Interviewer: The target is an OmpR/PhoB-type domain-containing protein from Nesterenkonia, possibly just one domain of it.

Target: MTETAPEVADDDYSLSMRTRSGELEIVGNEVRLPEPHQEPIRLAPGPLALMRVLVKAQGAVLSRNHLLTVLPHCGSEHALEMWVSRLRRSLPDPEMVKTVVKRGYRLAV

Starting minibinder: QEIVSEKEFEKAGDLFYKKYPKKFKEFLKTYEESAYDPEIGLKGAEKYNKYFLEDGYELKFIDNEFVLIRLN

Computed backbone of the complex, before any changes:
């Protein structure tokens, strides 16, 4: 039977998500992609926070308002747009982050 | 002359948006596209620099990244 136990603080907590190519994992400030020979990607705090929230959603669409509520220090819709742009630039495939017209953003992996 | 932080860049972006919202949206598209084509970044820095100059920043494209340098 399943059991739950408290583990560690969120900062040490790894996140993972199944993708078409295997498991995507976030450990600390690094995104580890499943493709062989792909180097881990270090993310700055803003893009990292955004990426963690998108991975937690497991590919679901998150609204702009929801993202503004949960992202620390993201102070405006226009700052959010810049965070998304910075995350896309940091990823080997910018299409990994999708704008879903009139709805928000999601990971498409 | 220092490259400003991401947070300061975001604040400069808000000032740009408040004055020229359509041009700000154009800049963001250029910003994203420059990841694929450094010439888009170089031309973008020339094209959009004037909007940051108004608020005391110089926009440059260095090492495949847009950066702002605070002018004194």
């Amino acid at each position: 039977m399943t059991e739950t136990a408290p583990e560690v603080a969120d900062d040490d907590y790894s996140l993972s998500m199944r993708t078409r190519s295997g498991e995507l994992e976030i450990v600390g400030n690094e995104v580890r992609l499943p493709e062989p020979h792909q180097e881990p990607i270090r993310l700055a705090p803003g893009p990292l926070a955004l990426m963690r929230v998108l991975v937690k959603a497991q590919g679901a669409v998150l609204s702009r308002n929801h993202l503004l509520t949960v992202l620390p220090h993201c102070g405006s819709e226009h700052a959010l747009e810049m965070w998304v742009s910075r995350l896309r630039r940091s990823l080997p495939d910018p299409e990994m982050v999708k704008t879903v017209v009139k709805r928000g953003y999601r990971l498409a992996v | 002359q220092e490259i400003v932080s991401e947070k300061e860049f975001e604040k400069a972006g808000d000032l740009f948006y408040k004055k020229y919202p359509k041009k700000f949206k154009e800049f963001l598209k250029t910003y994203e596209e420059s990841a694929y084509d450094p010439e888009i970044g170089l031309k973008g820095a020339e094209k959009y620099n004037k909007y940051f100059l108004e608020d005391g920043y110089e926009l440059k494209f260095i090492d495949n990244e847009f950066v702002l340098i605070r002018l004194n």

Where is the site?

Designer: Two binder helices lie against a mostly helical stretch of the target, from Ser76 to Arg89. The binder has 72 residues, so higher numbers always belong to the target. Every structure and outcome here is computed, not measured.

Interviewer: The first round pairs E10D with L68A. Binder Glu10 touches Ala79, hydrogen-bonds to Trp83 and forms a salt bridge with Arg86; Leu68 has no stable target contact.

Designer: The predicted effect is neutral, so the starting design remains the parent, the best so far. The shorter Asp10 keeps all three interactions, and binder Tyr31 gains contact with Met82.

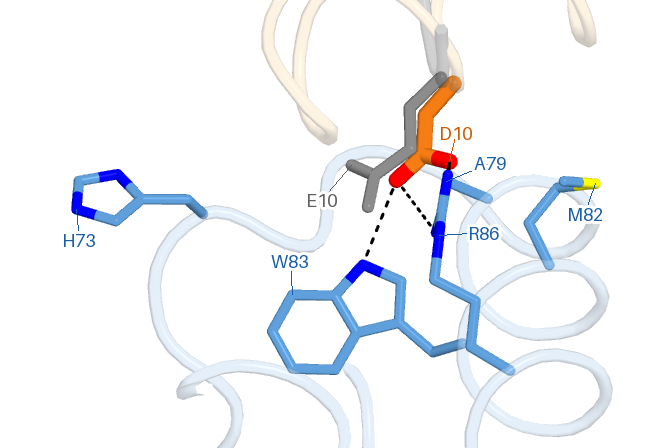
E10D, with the old side chain gray, the new one orange, and target Ala79, Trp83 and Arg86 among the residues in blue. These views use one predicted model apiece and draw its polar contacts as dashes; some don't hold up in repeat predictions, and the text doesn't count them.

Interviewer: What about E10Y, replacing that same glutamate with an aromatic ring?

Designer: The modelled interface deteriorates. No reliable pose emerges, so losing the charge opposite Arg86 is only a possible explanation.

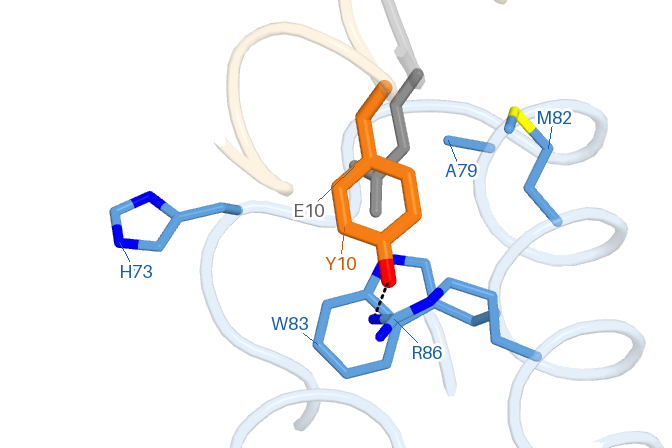
E10Y beside target Ala79, Trp83 and Arg86.

Interviewer: And E10D with Y36K? Tyr36, in the binder's second helix, rests against Pro94.

Designer: The modelled interface improves, making this the parent. Asp10 retains the glutamate's contacts, Lys36 grazes Pro92 and Pro94, and binder Phe24 reaches Met82. This round cannot credit either mutation alone.

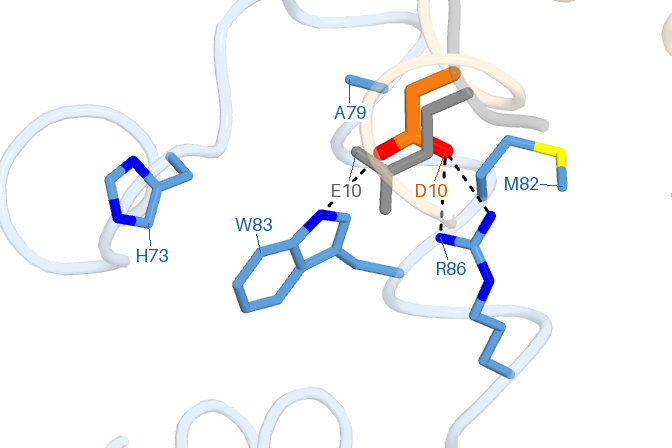
E10D near target Ala79, Met82, Trp83 and Arg86.

Interviewer: A35E changes a second-helix alanine lying against Arg89. What happens?

Designer: The predicted effect is negative. Glu35 hydrogen-bonds to Ser85 and touches Arg88 and Arg89, but contacts shift elsewhere: binder Lys36 gains a salt bridge to Glu95, while Lys25 loses its bridge to Glu81. The larger side chain may reseat the helix.

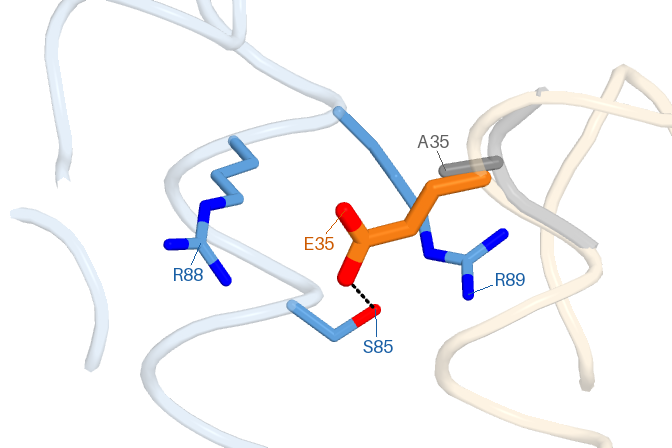
A35E near target Ser85, Arg88 and Arg89, with the old binder superimposed on the new pose.

Interviewer: How about Y17T, where the first helix meets His78?

Designer: The modelled interface deteriorates. Thr17 still touches His78, but probably covers it less well than a ring does.

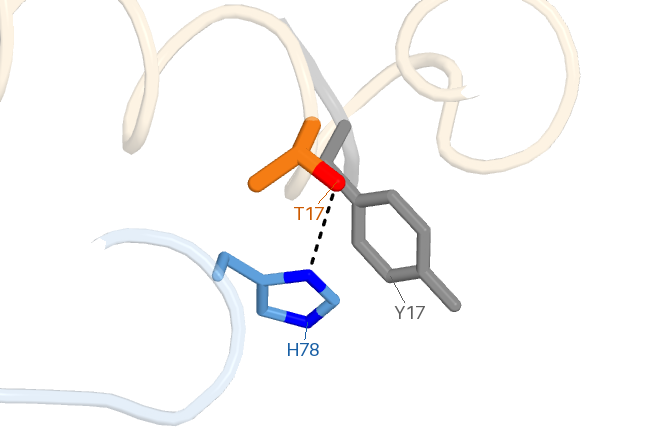
Y17T beside target His78.

Interviewer: Y31F removes a hydroxyl in the second helix. Tyr31 lies against Ser85, Arg86 and Arg89, with a backbone hydrogen bond to Arg89.

Designer: The predicted effect is positive, and this becomes the parent. Phe31 keeps those contacts and adds Met82. A fully nonpolar ring plausibly fits better between methionine and the arginines' hydrocarbon stems.

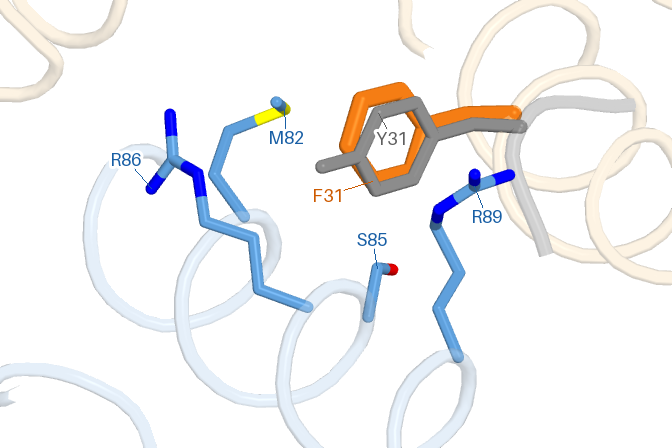
Y31F among target Met82, Ser85, Arg86 and Arg89.

Interviewer: Next, F31L replaces that ring, while A35Y replaces the alanine touching Arg89.

Designer: The modelled interface deteriorates sharply. Leu31 loses Met82 and Arg86, while Tyr35 touches Arg89 and Pro92. Reduced packing at 31 or added bulk at 35 could be responsible.

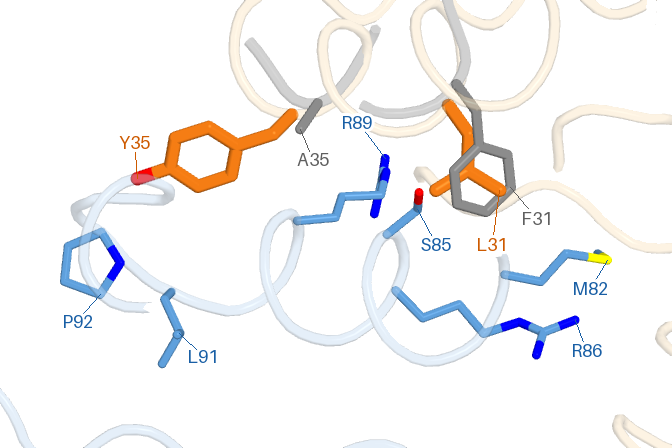
F31L and A35Y near target Met82, Arg86, Arg89 and Pro92.

Interviewer: What of K7R with D14L? In the first helix, Lys7 brushes His73 and Asp14 hydrogen-bonds to Ser76.

Designer: Together they have a strongly negative predicted effect. Arg7 hydrogen-bonds to His73, while Leu14 trades the Ser76 bond for contact with His78. Losing that polar anchor may matter, though neither mutation is isolated.

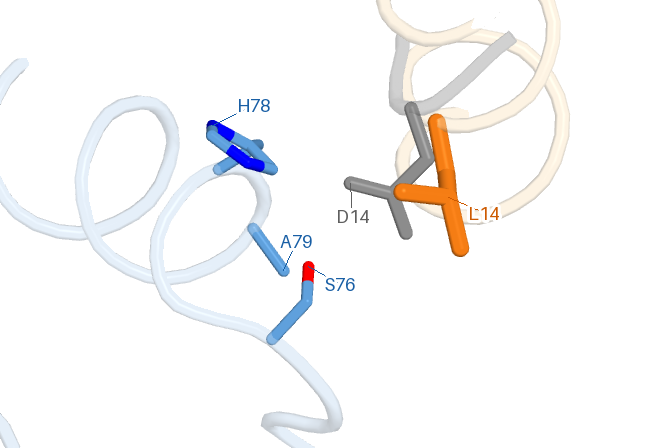
D14L beside target Ser76, His78 and Ala79.

Interviewer: D10E restores glutamate where Asp10 meets Ala79, Trp83 and Arg86. How does it fare?

Designer: The modelled interface deteriorates greatly. Glu10 keeps the hydrogen bond and salt bridge but leaves Ala79, and binder Phe31 loses Met82. The shorter acid seems to seat this parent better, although the neutral first round suggests that context matters.

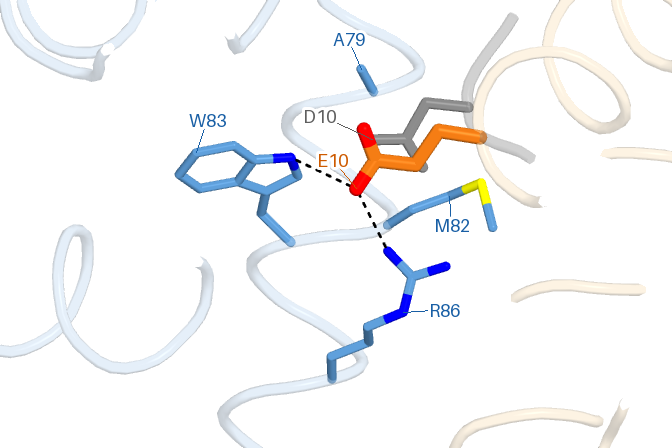
D10E near target Ala79, Met82, Trp83 and Arg86.

Interviewer: This round combines Y17F, F24Y and E65D. Binder Tyr17 touches His78, Phe24 touches His78 and Met82, and Glu65, on a strand, grazes Arg89.

Designer: The predicted effect is negative. Phe17 stays on His78, Tyr24 hydrogen-bonds to that residue's backbone but leaves Met82, and Asp65 forms a salt bridge with Arg89. Binder Phe27 picks up Met82, so the contacts offer no clear explanation.

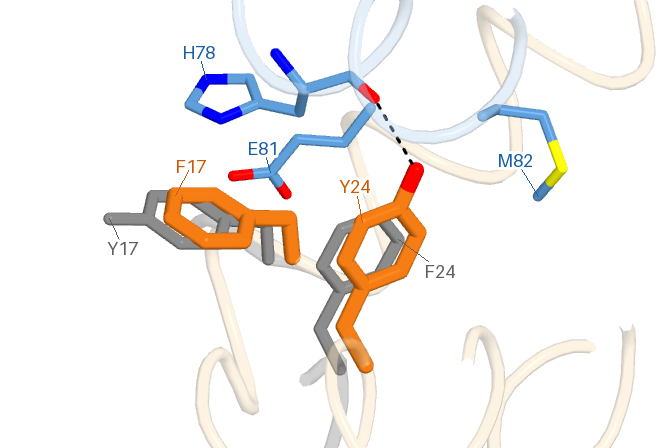
F24Y and Y17F near target His78, Glu81 and Met82.

Interviewer: What about F16L, Y20H and L42K? They sit in the first helix, a loop and the third helix, none in regular contact with the target.

Designer: The modelled interface improves, and all three enter the parent. The new residues also stay off the target, while binder Phe24 gains Glu81. An indirect effect on the fold is possible, but the contacts don't establish one.

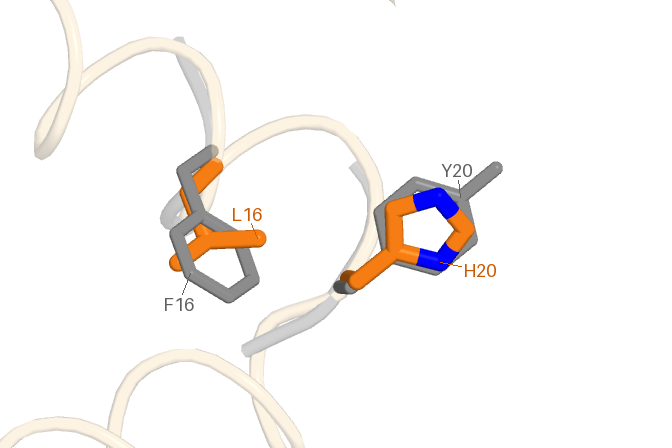
F16L and Y20H, with no target residue close enough to draw.

Interviewer: E32D shortens a second-helix acid that hydrogen-bonds to Ser85 and forms a salt bridge with Arg88, lying against both.

Designer: The predicted effect is strongly negative. Asp32 keeps only the Ser85 hydrogen bond, and binder Phe24 loses Glu81. Aspartate apparently cannot reach Arg88.

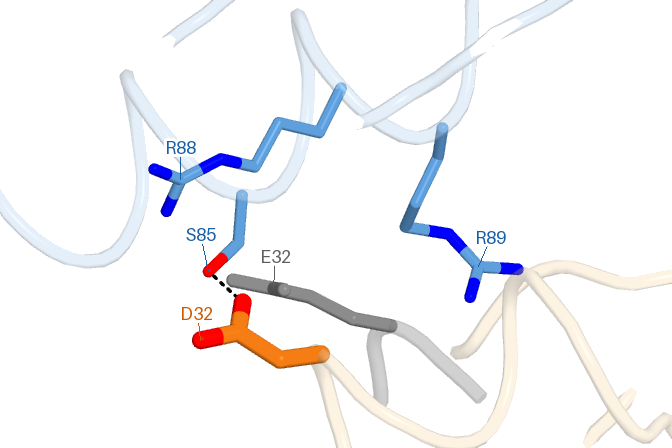
E32D beside target Ser85, Arg88 and Arg89.

Interviewer: And D10G with N64Y? Asp10 engages Ala79, Trp83 and Arg86, while Asn64, in a binder loop, has a backbone hydrogen bond with Arg89.

Designer: There is a large deterioration in the modelled interface. Tyr64 preserves the backbone bond, but Gly10 merely skims Ala79, and binder Glu6 and Phe31 lose packing against Arg86 and Met82, respectively. Removing the acid is the likelier cause.

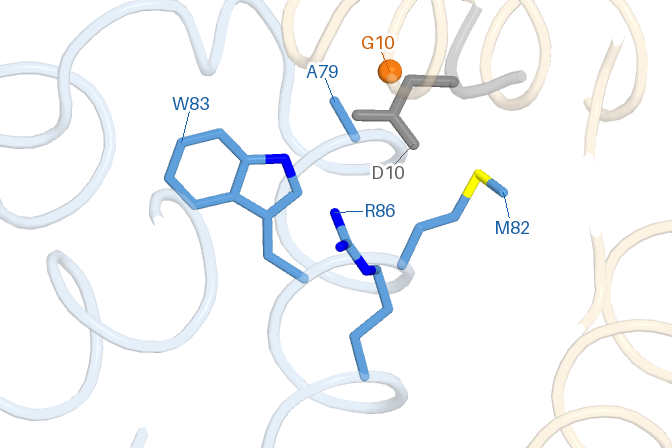
D10G near target Ala79, Trp83 and Arg86.

Interviewer: D10E, F31Y and K42L restore starting residues. They replace that same aspartate, the ring spanning Met82 to Arg89, and a lysine with no stable target partner.

Designer: The predicted effect is negative. Glu10 loses Ala79, Tyr31 loses Met82, and Leu42 stays off the target. Both losses fit the earlier single mutations, suggesting poorer packing.

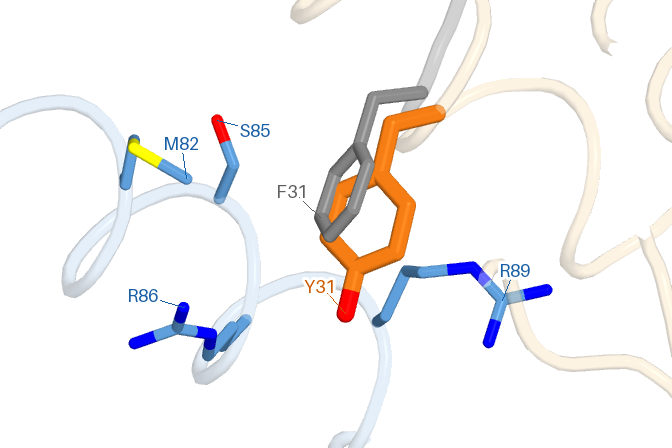
F31Y among target Met82, Ser85, Arg86 and Arg89.

Interviewer: How about D14H, F24Q and F31N? Binder Asp14 bonds to Ser76, Phe24 rests on His78 and Glu81, and Phe31 covers Met82, Ser85, Arg86 and Arg89.

Designer: The modelled interface deteriorates severely. His14 loses the Ser76 bond. Gln24 hydrogen-bonds to His78 and Asn31 to Ser85 and Arg89, but binder Tyr17 leaves His78 and Lys25 loses its salt bridge. New polar bonds may not compensate for lost aromatic packing.

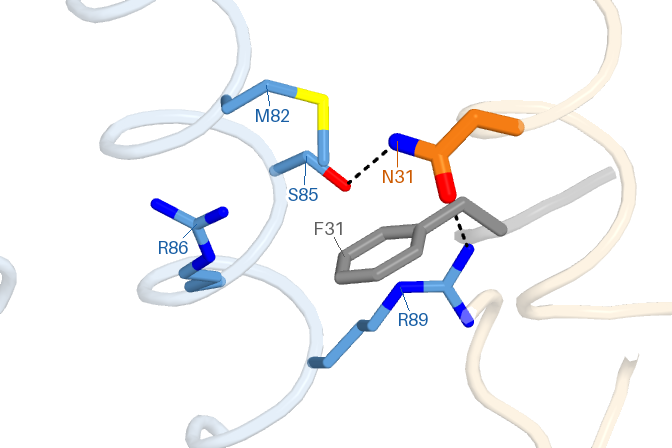
F31N among target Met82, Ser85, Arg86 and Arg89.

Interviewer: D10M and F24N change the acid facing Trp83 and Arg86 and the ring on His78 and Glu81. What follows?

Designer: A strongly negative predicted effect. Met10 touches Ala79, Met82 and Trp83 without the polar bonds, and Asn24 hardly reaches His78. The links to Ser76 and Glu81 also disappear, suggesting wider loosening.

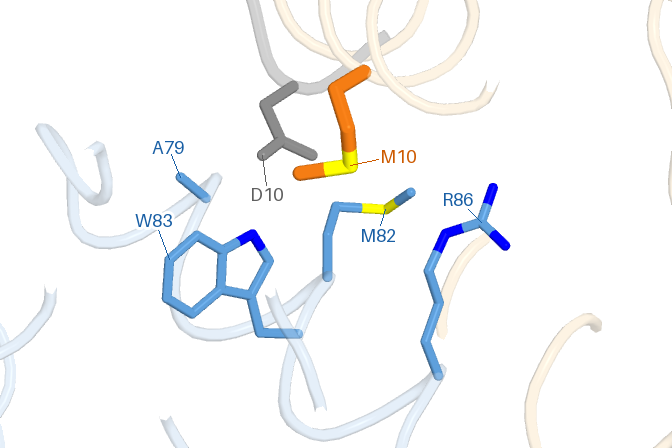
D10M near target Ala79, Met82, Trp83 and Arg86.

Interviewer: And E6Y, D10Y and N64D? Binder Glu6 and Asp10 both form salt bridges with Arg86, and Asn64 has its backbone bond with Arg89.

Designer: The modelled interface deteriorates greatly. Asp64 keeps that bond, Tyr6 grazes target Gly46 and Trp83, and Tyr10 lies against Met82 and Trp83. Both Arg86 bridges vanish, as does binder Glu32's bridge to Arg88, probably leaving those positive charges poorly matched.

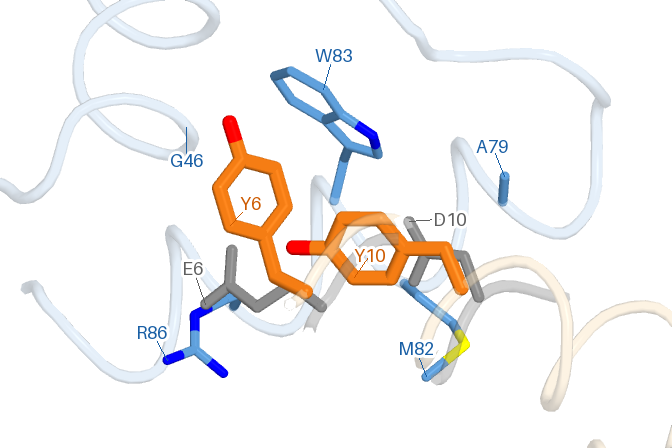
D10Y and E6Y near target Gly46, Met82, Trp83 and Arg86.

Interviewer: Which design comes out best overall?

Designer: The one carrying E10D, F16L, Y20H, Y31F, Y36K and L42K. Its modelled interface is greatly improved over the start and is predicted with confidence.

Final sequence: QEIVSEKEFDKAGDLLYKKHPKKFKEFLKTFEESAKDPEIGKKGAEKYNKYFLEDGYELKFIDNEFVLIRLN

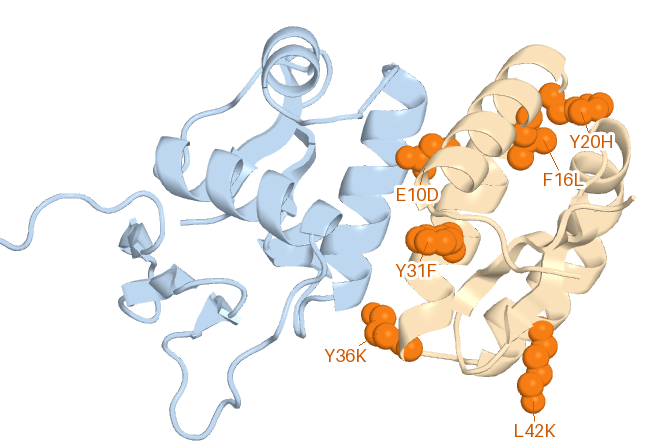
The final complex, with the target pale blue, the binder pale orange and side chains differing from the start as orange spheres.

Interviewer: So what does this target want from a binder?

Designer: The predictions favor acids of suitable length facing its arginines: a short aspartate at binder position 10 for Trp83 and Arg86, supported by Glu6, and a longer glutamate at 32 for Ser85 and Arg88. They also favor aromatic packing, with binder Phe31 between Met82 and the arginine stems, and Tyr17 and Phe24 on His78.

Binder Phe9 and Leu28 cover Met82, while Asp14 bonds to Ser76, Lys25 to Glu81, and Ser34 and Asn64 to Arg89. Like Glu6 and Phe24, these are never mutated alone, so their preferences are less certain.

The predictions favor keeping position 35 small, and they argue against removing the acid at 10, shortening it at 32, or replacing the interface rings with smaller side chains, even when new hydrogen bonds appear.